Scientist: The target is an Hpt domain-containing protein from an unclassified Caulobacter: MSELEDRFEALKRRFAARCAEDLPVIERALADPKAVSAEDLRFVVHRLSGAAGTFGFAELSAAAGEADDLLVADKSVPPDVLGRVAELTGAVMRDFGT

The starting binder is a nanobody: EVQLVESGGGLVQTGGSLRLSCTASGSLFSFLVIGWYRQVPGTQYELVAGIGFLGGTFYEDSVKGRFTISRDNAKNTLYLQMNSLKPEDTGMYYCAGFLLITREWSWGQGTQVTVSS

Predicted starting complex, target first:
Amino acid sequence: MSELEDRFEALKRRFAARCAEDLPVIERALADPKAVSAEDLRFVVHRLSGAAGTFGFAELSAAAGEADDLLVADKSVPPDVLGRVAELTGAVMRDFGT
Amino acid sequence: EVQLVESGGGLVQTGGSLRLSCTASGSLFSFLVIGWYRQVPGTQYELVAGIGFLGGTFYEDSVKGRFTISRDNAKNTLYLQMNSLKPEDTGMYYCAGFLLITREWSWGQGTQVTVSS
Repeated sequence: MSELEDRFEALKRRFAARCAEDLPVIERALADPKAVSAEDLRFVVHRLSGAAGTFGFAELSAAAGEADDLLVADKSVPPDVLGRVAELTGAVMRDFGT
Repeated sequence: EVQLVESGGGLVQTGGSLRLSCTASGSLFSFLVIGWYRQVPGTQYELVAGIGFLGGTFYEDSVKGRFTISRDNAKNTLYLQMNSLKPEDTGMYYCAGFLLITREWSWGQGTQVTVSS
């Protein structure tokens, strides 16, 4: 049990570390929508939504999922949605990673 | 609401350097995703460099290695160090940011950068 809990926390910390790579992509898309392709942005938010849900970050999973749904529907992601994803991604990094 | 004020523009020769500053009013600077945008007359705005609220930076390809963006949250100030300037860097430079907690944009008035050949 202790060993299983340690493995889960290690995976959670690795997720937080990947958030550090994802956050600048999301922020660039917010700051300059043309600089990040829909395909690249979709890959990031789709991965975030799934992984965040796995690790219990429900609000991030939902916000990233909203962005993913818009991109699947061939729509732009509004700044308030991207901003929410960025804010919540940053919170994960602050709380569980570097 | 955040007010942004740019300074540091001017006339320089090709190969020269300038440092732009952008000072924010109030206590909300640290919640901004903020950057520098430029416009050559008759063109659209383009992002030159940006920096996230946790310090992640991003740059337009044409300025990578020459420009450095930084922020000092204690001084509510955004900087752009511009080295190895080229005539194509000429334009009006704007400080602009998105405040994550209110989801609102703020723009400065701009500062002119002119690079002569």

Where do they meet?

Colleague: The structures and all changes in binding come from computation, with nothing measured at the bench. Numbering is sequential along each chain, not by an antibody scheme.

The site is mostly helical. In the binder's CDR2, Phe53, Leu54 and Phe58 cover a patch including target Leu23, Glu27, Arg28, Ala86, Gly90 and Met93, while Val33 of CDR1 touches target Glu27 and Leu30. In CDR3, Phe98 rests on target Leu30 and Pro79, Leu100 on Gly83 and Glu87, and Arg103 on Asp80. From the framework, Tyr37 hydrogen-bonds to the backbone of target Ala31, and Leu47 meets target Asp32.

Scientist: Each round makes swaps in the best binder so far, the parent sequence. What does Leu100Ile do?

Colleague: Predicted binding is stronger, and the swap is kept. Isoleucine lies against target Gly83 and Glu87 as leucine does, but binder Arg103 gains a salt bridge to Glu87. Branching closer to the backbone may settle CDR3 in a shape that brings those charges together.

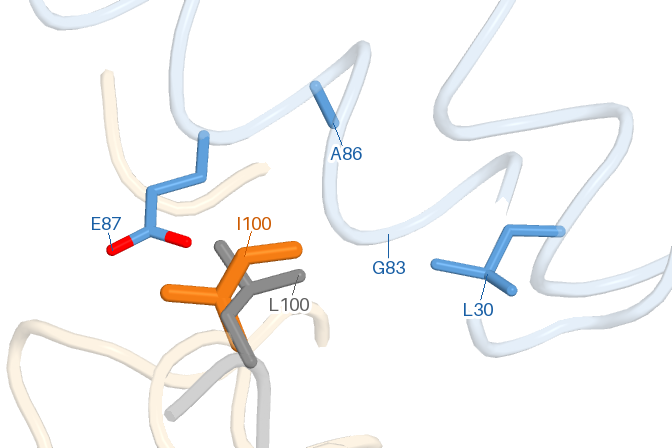
Leu100Ile is shown with the old side chain in gray, the new one in orange, and target Leu30, Gly83, Ala86 and Glu87 in blue. Throughout, dashed lines are the polar contacts of just the one model drawn; the description keeps to bonds found in a majority of the models.

Scientist: What about Gly52Ser, in CDR2?

Colleague: It makes predicted binding much weaker. The glycine only grazes target Glu27, and with serine the binder cannot be placed reliably. There may be no room for a side chain, or the loop may need a backbone shape that glycine adopts easily.

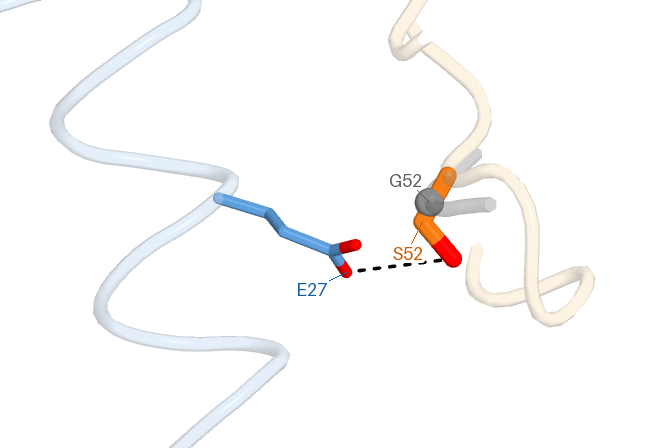
Gly52Ser is shown beside target Glu27.

Scientist: And Ile100Pro?

Colleague: Binding is predicted to be far weaker. Proline still touches target Gly83 but loses Glu87. Binder Arg103 loses its salt bridge and its contact with target Arg84, and binder Phe53 no longer nestles against target Glu27. Proline's ring restricts the backbone, which may distort CDR3 and shift the wider interface.

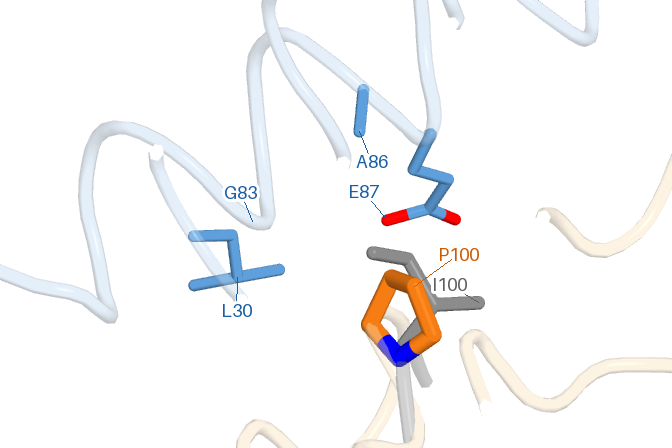
Ile100Pro appears with target Leu30, Gly83, Ala86 and Glu87.

Scientist: How does Val33Asn + Phe53Asp fare?

Colleague: The pair gives much weaker predicted binding. In the parent sequence both residues touch target Glu27, and Phe53 also covers target Leu23, Ala86 and Gly90. The variant has no dependable bound structure. Aspartate removes a hydrophobic ring and could repel Glu27, but this round cannot separate its effect from asparagine's.

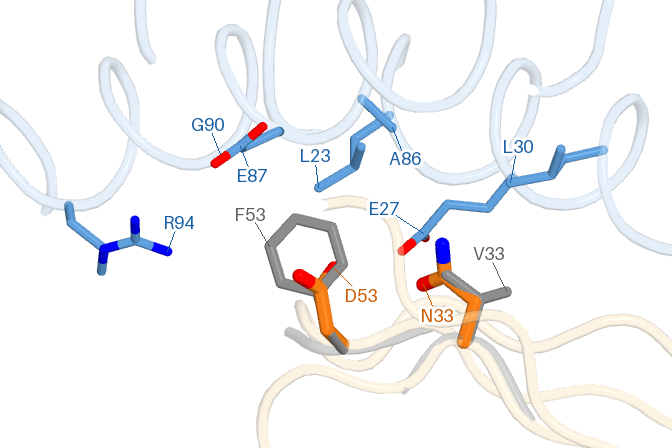
Val33Asn + Phe53Asp is laid onto the parent's pose, near target Leu23, Glu27, Leu30, Ala86 and Gly90.

Scientist: What happens with Phe53Met?

Colleague: Predicted binding is far weaker, and no clear binding mode emerges. Methionine is hydrophobic but flexible, so the patch around target Leu23 and Gly90 may need the flat, rigid shape of phenylalanine too.

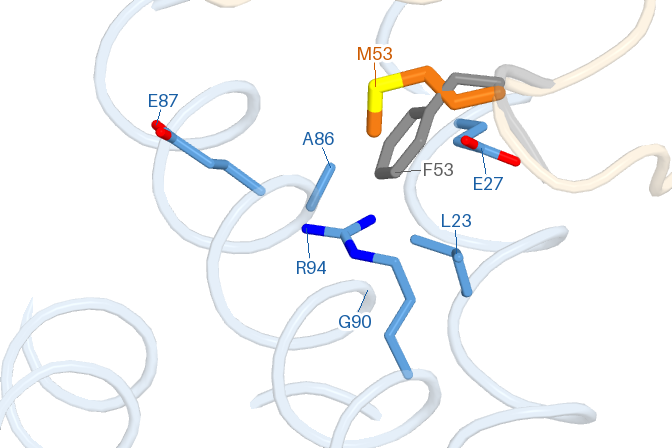
Phe53Met is shown among target Leu23, Glu27, Ala86 and Gly90.

Scientist: And Phe98Ser, in CDR3?

Colleague: Much weaker binding is predicted. Phenylalanine lies on target Leu30 and Pro79, whereas the serine variant's placement is uncertain. A small polar side chain probably cannot cover that nonpolar surface.

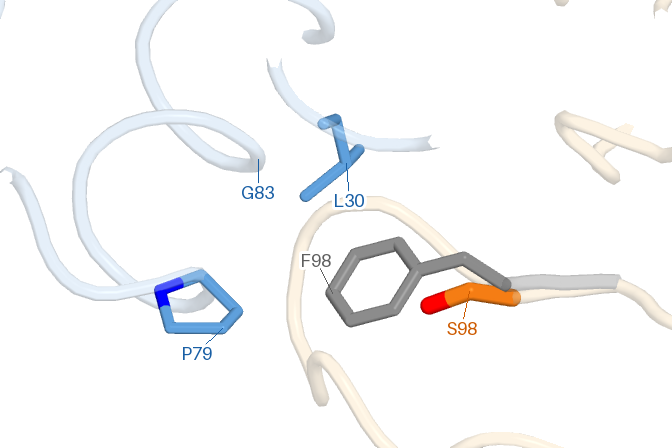
Phe98Ser is laid onto the parent's pose, beside target Leu30, Pro79 and Gly83.

Scientist: What does Arg103Tyr give?

Colleague: Far weaker predicted binding. Arginine touches target Asp80 and Arg84 and pairs with Glu87. Tyrosine touches target Asp80 and Gly83 but cannot form a salt bridge, and binder Phe53 loses its packing against target Glu27. The positive charge seems worth having, even close to the like charge of Arg84.

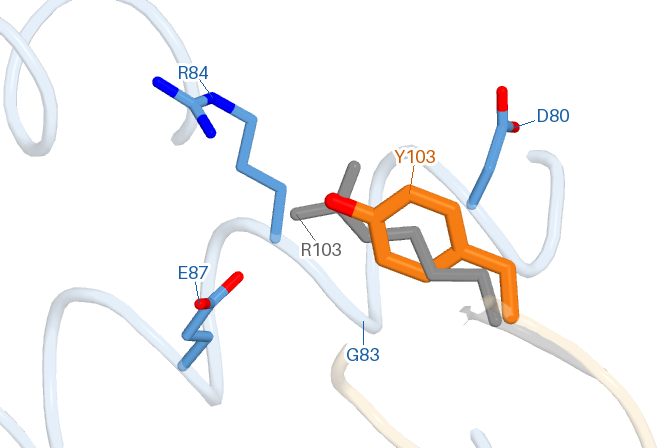
Arg103Tyr appears with target Asp80, Gly83, Arg84 and Glu87.

Scientist: How about Phe53Tyr?

Colleague: Predicted binding becomes much weaker, with no trustworthy arrangement of the complex. Tyrosine keeps the ring and adds only a hydroxyl. That group may crowd the patch around target Leu23, Ala86 and Gly90, or be buried without a hydrogen-bond partner.

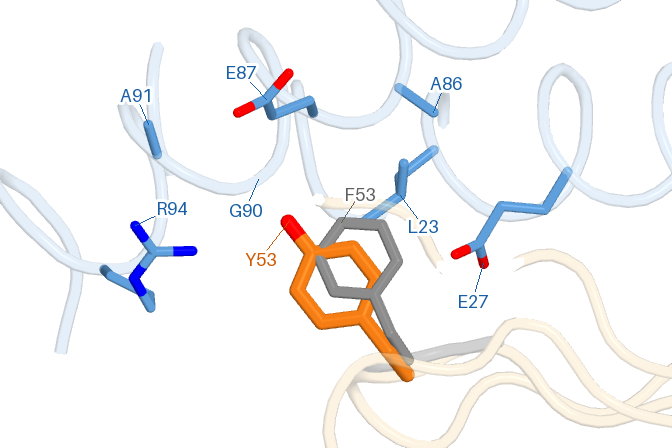
Phe53Tyr is shown among target Leu23, Glu27, Ala86, Gly90 and Ala91.

Scientist: And Arg103Val?

Colleague: This leaves predicted binding far weaker. The new contacts cannot be read reliably, but valine has neither the length nor the charge to pair with target Glu87, which plausibly explains the loss.

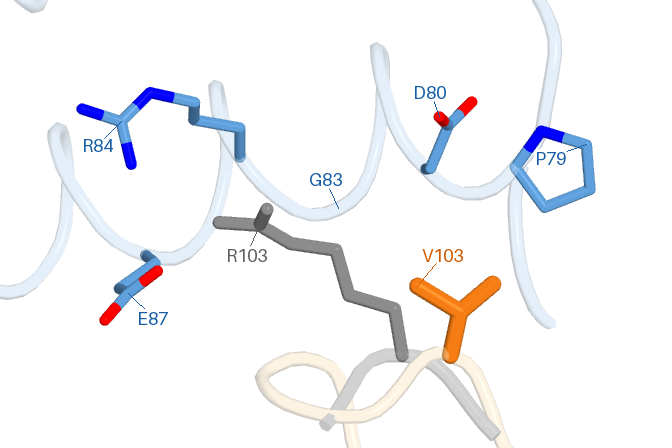
Arg103Val appears near target Asp80, Gly83, Arg84 and Glu87.

Scientist: What comes of Gly52Lys?

Colleague: Binding is predicted to be much weaker, and the binder finds no convincing position. Lysine could in principle pair with nearby target Glu27. Taken with serine, though, it suggests that space or backbone shape matters more here than charge.

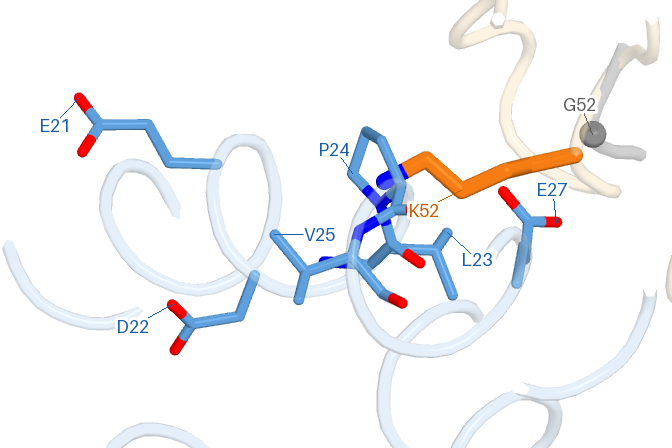
Gly52Lys is laid onto the parent's pose, near target Asp22, Leu23, Pro24 and Glu27.

Scientist: What about Val33Ile + Gly56Ala?

Colleague: Together they make predicted binding stronger, and both join Ile100 in the parent sequence. Isoleucine keeps valine's contact with target Glu27. In CDR2, alanine rests against target Pro24, which glycine hardly reaches, and binder Phe98 gains contact with target Gly83. Each swap adds one carbon and may fill a small gap, but neither can be credited alone.

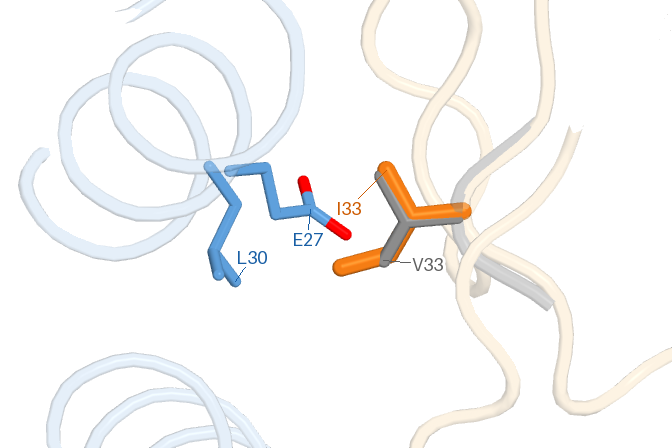
Val33Ile is shown with target Glu27 and Leu30.

Scientist: How does Gly52Ser behave in this parent sequence?

Colleague: Predicted binding is again far weaker. Glycine still only brushes target Glu27, and serine again leaves the complex uncertain. The nearby swaps apparently do not relax the constraint.

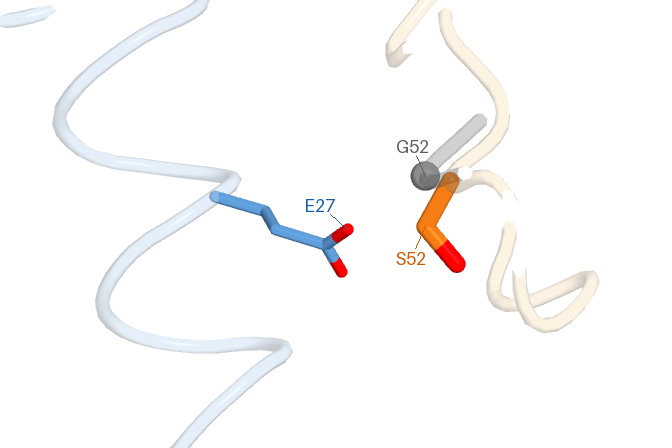
Gly52Ser appears next to target Glu27.

Scientist: And Leu54Met, in CDR2?

Colleague: Stronger binding is predicted, so Met54 is carried forward. In the parent sequence, leucine touches target Leu23 and Met93. Methionine keeps both and also reaches target Gly90 and Arg94. Its longer, unbranched chain probably follows the helix surface more closely.

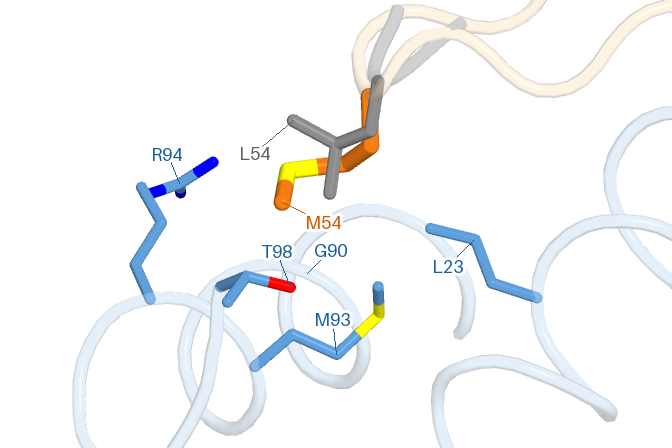
Leu54Met is shown with target Leu23, Gly90, Met93, Arg94 and Thr98.

Scientist: What does Arg103Lys do?

Colleague: Predicted binding is about the same, and arginine stays. Lysine preserves the contacts with target Asp80 and Gly83 and the salt bridge to Glu87, while also touching Arg84. This suggests that either long, positive side chain can serve.

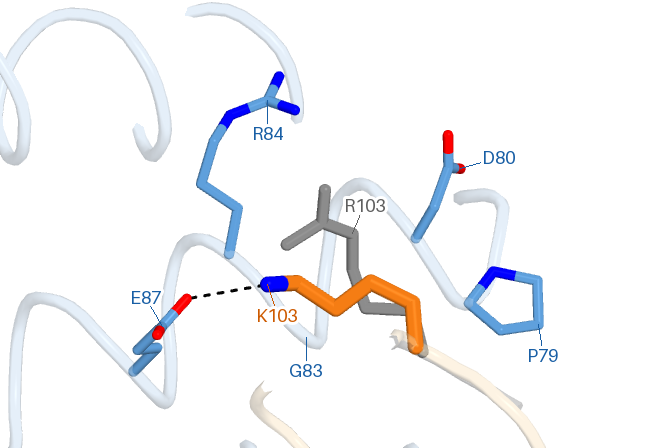
Arg103Lys appears with target Asp80, Gly83, Arg84 and Glu87.

Scientist: And the combination Gly52Ser + Arg103Lys?

Colleague: Here predicted binding is much weaker. No reliable structure shows whether the salt bridge to target Glu87 survives. Serine is the likely cause, since it is damaging alone in earlier parents, whereas lysine alone changes little.

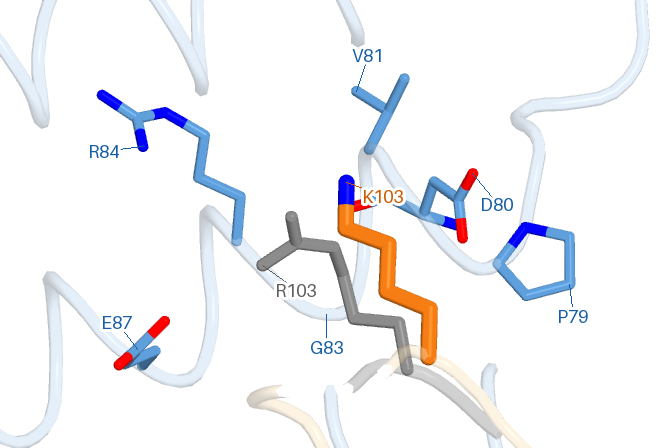
Arg103Lys is shown with the variant laid onto the parent's pose, near target Asp80, Gly83, Arg84 and Glu87.

Scientist: How does Tyr59Gly + Phe98Trp turn out?

Colleague: Predicted binding is weaker. In CDR2, Tyr59 makes only glancing contact with target Arg28, while glycine hydrogen-bonds to it through the backbone. Tryptophan keeps target Leu30 and Pro79 but trades Gly83 for Asp80. Binder Arg103 loses its salt bridge, and binder Phe53 its packing against target Glu27. The larger ring may displace the binder, or glycine may loosen CDR2; this round cannot tell which.

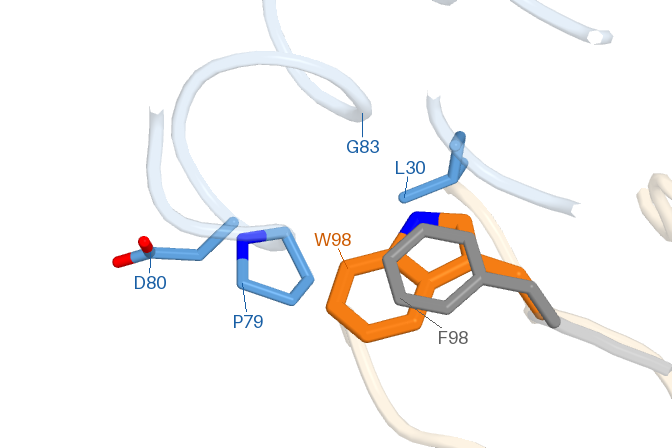
Phe98Trp is shown with target Leu30, Pro79, Asp80 and Gly83.

Scientist: What about Glu104Lys, in CDR3?

Colleague: Predicted binding is essentially unchanged, and glutamate stays. Neither side chain makes lasting contact with the target, which probably explains why reversing the charge matters so little.

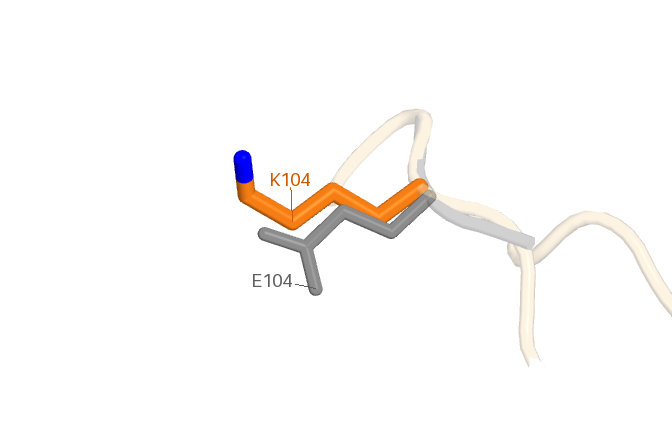
Glu104Lys is shown with no target residue close enough to draw.

Scientist: Which design is best overall?

Colleague: The one carrying Val33Ile + Leu54Met + Gly56Ala + Leu100Ile. Its predicted binding is much stronger than the starting nanobody's, and its interface is modelled with confidence. Its sequence is: EVQLVESGGGLVQTGGSLRLSCTASGSLFSFLIIGWYRQVPGTQYELVAGIGFMGATFYEDSVKGRFTISRDNAKNTLYLQMNSLKPEDTGMYYCAGFLIITREWSWGQGTQVTVSS

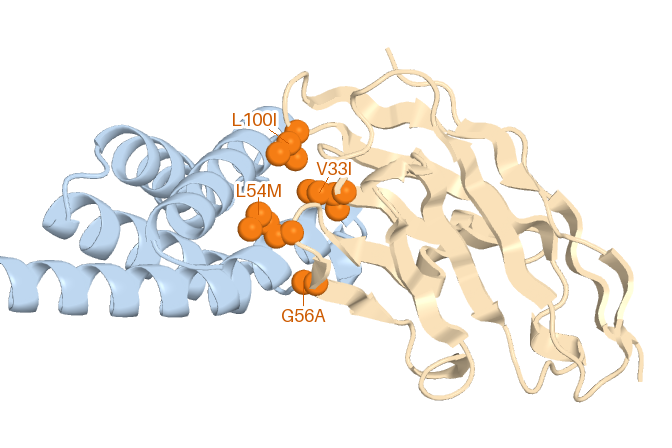
The whole final complex has the target in pale blue, the binder in pale orange, and side chains that differ from the start as orange spheres.

Scientist: So what does this target want from a binder?

Colleague: The predictions favor closely fitted hydrophobic side chains on its helices, plus a salt bridge. Binder Phe53 covers target Leu23, Glu27, Ala86 and Gly90, with a backbone hydrogen bond to Glu27, and binder Phe98 covers target Leu30, Pro79 and Gly83. Binder position 103 does best with arginine or lysine, reaching target Glu87.

Around these, the predictions reward modest changes in the binder's shape: isoleucine at 100 beside target Glu87, methionine at 54 reaching toward target Arg94, and, as a pair, isoleucine at 33 and alanine at 56 against target Glu27 and Pro24.

They favor keeping the binder's Gly52, although it makes almost no contact. They also argue against proline at 100, uncharged residues at 103, serine at 98, and even close substitutes for Phe53 such as methionine or tyrosine.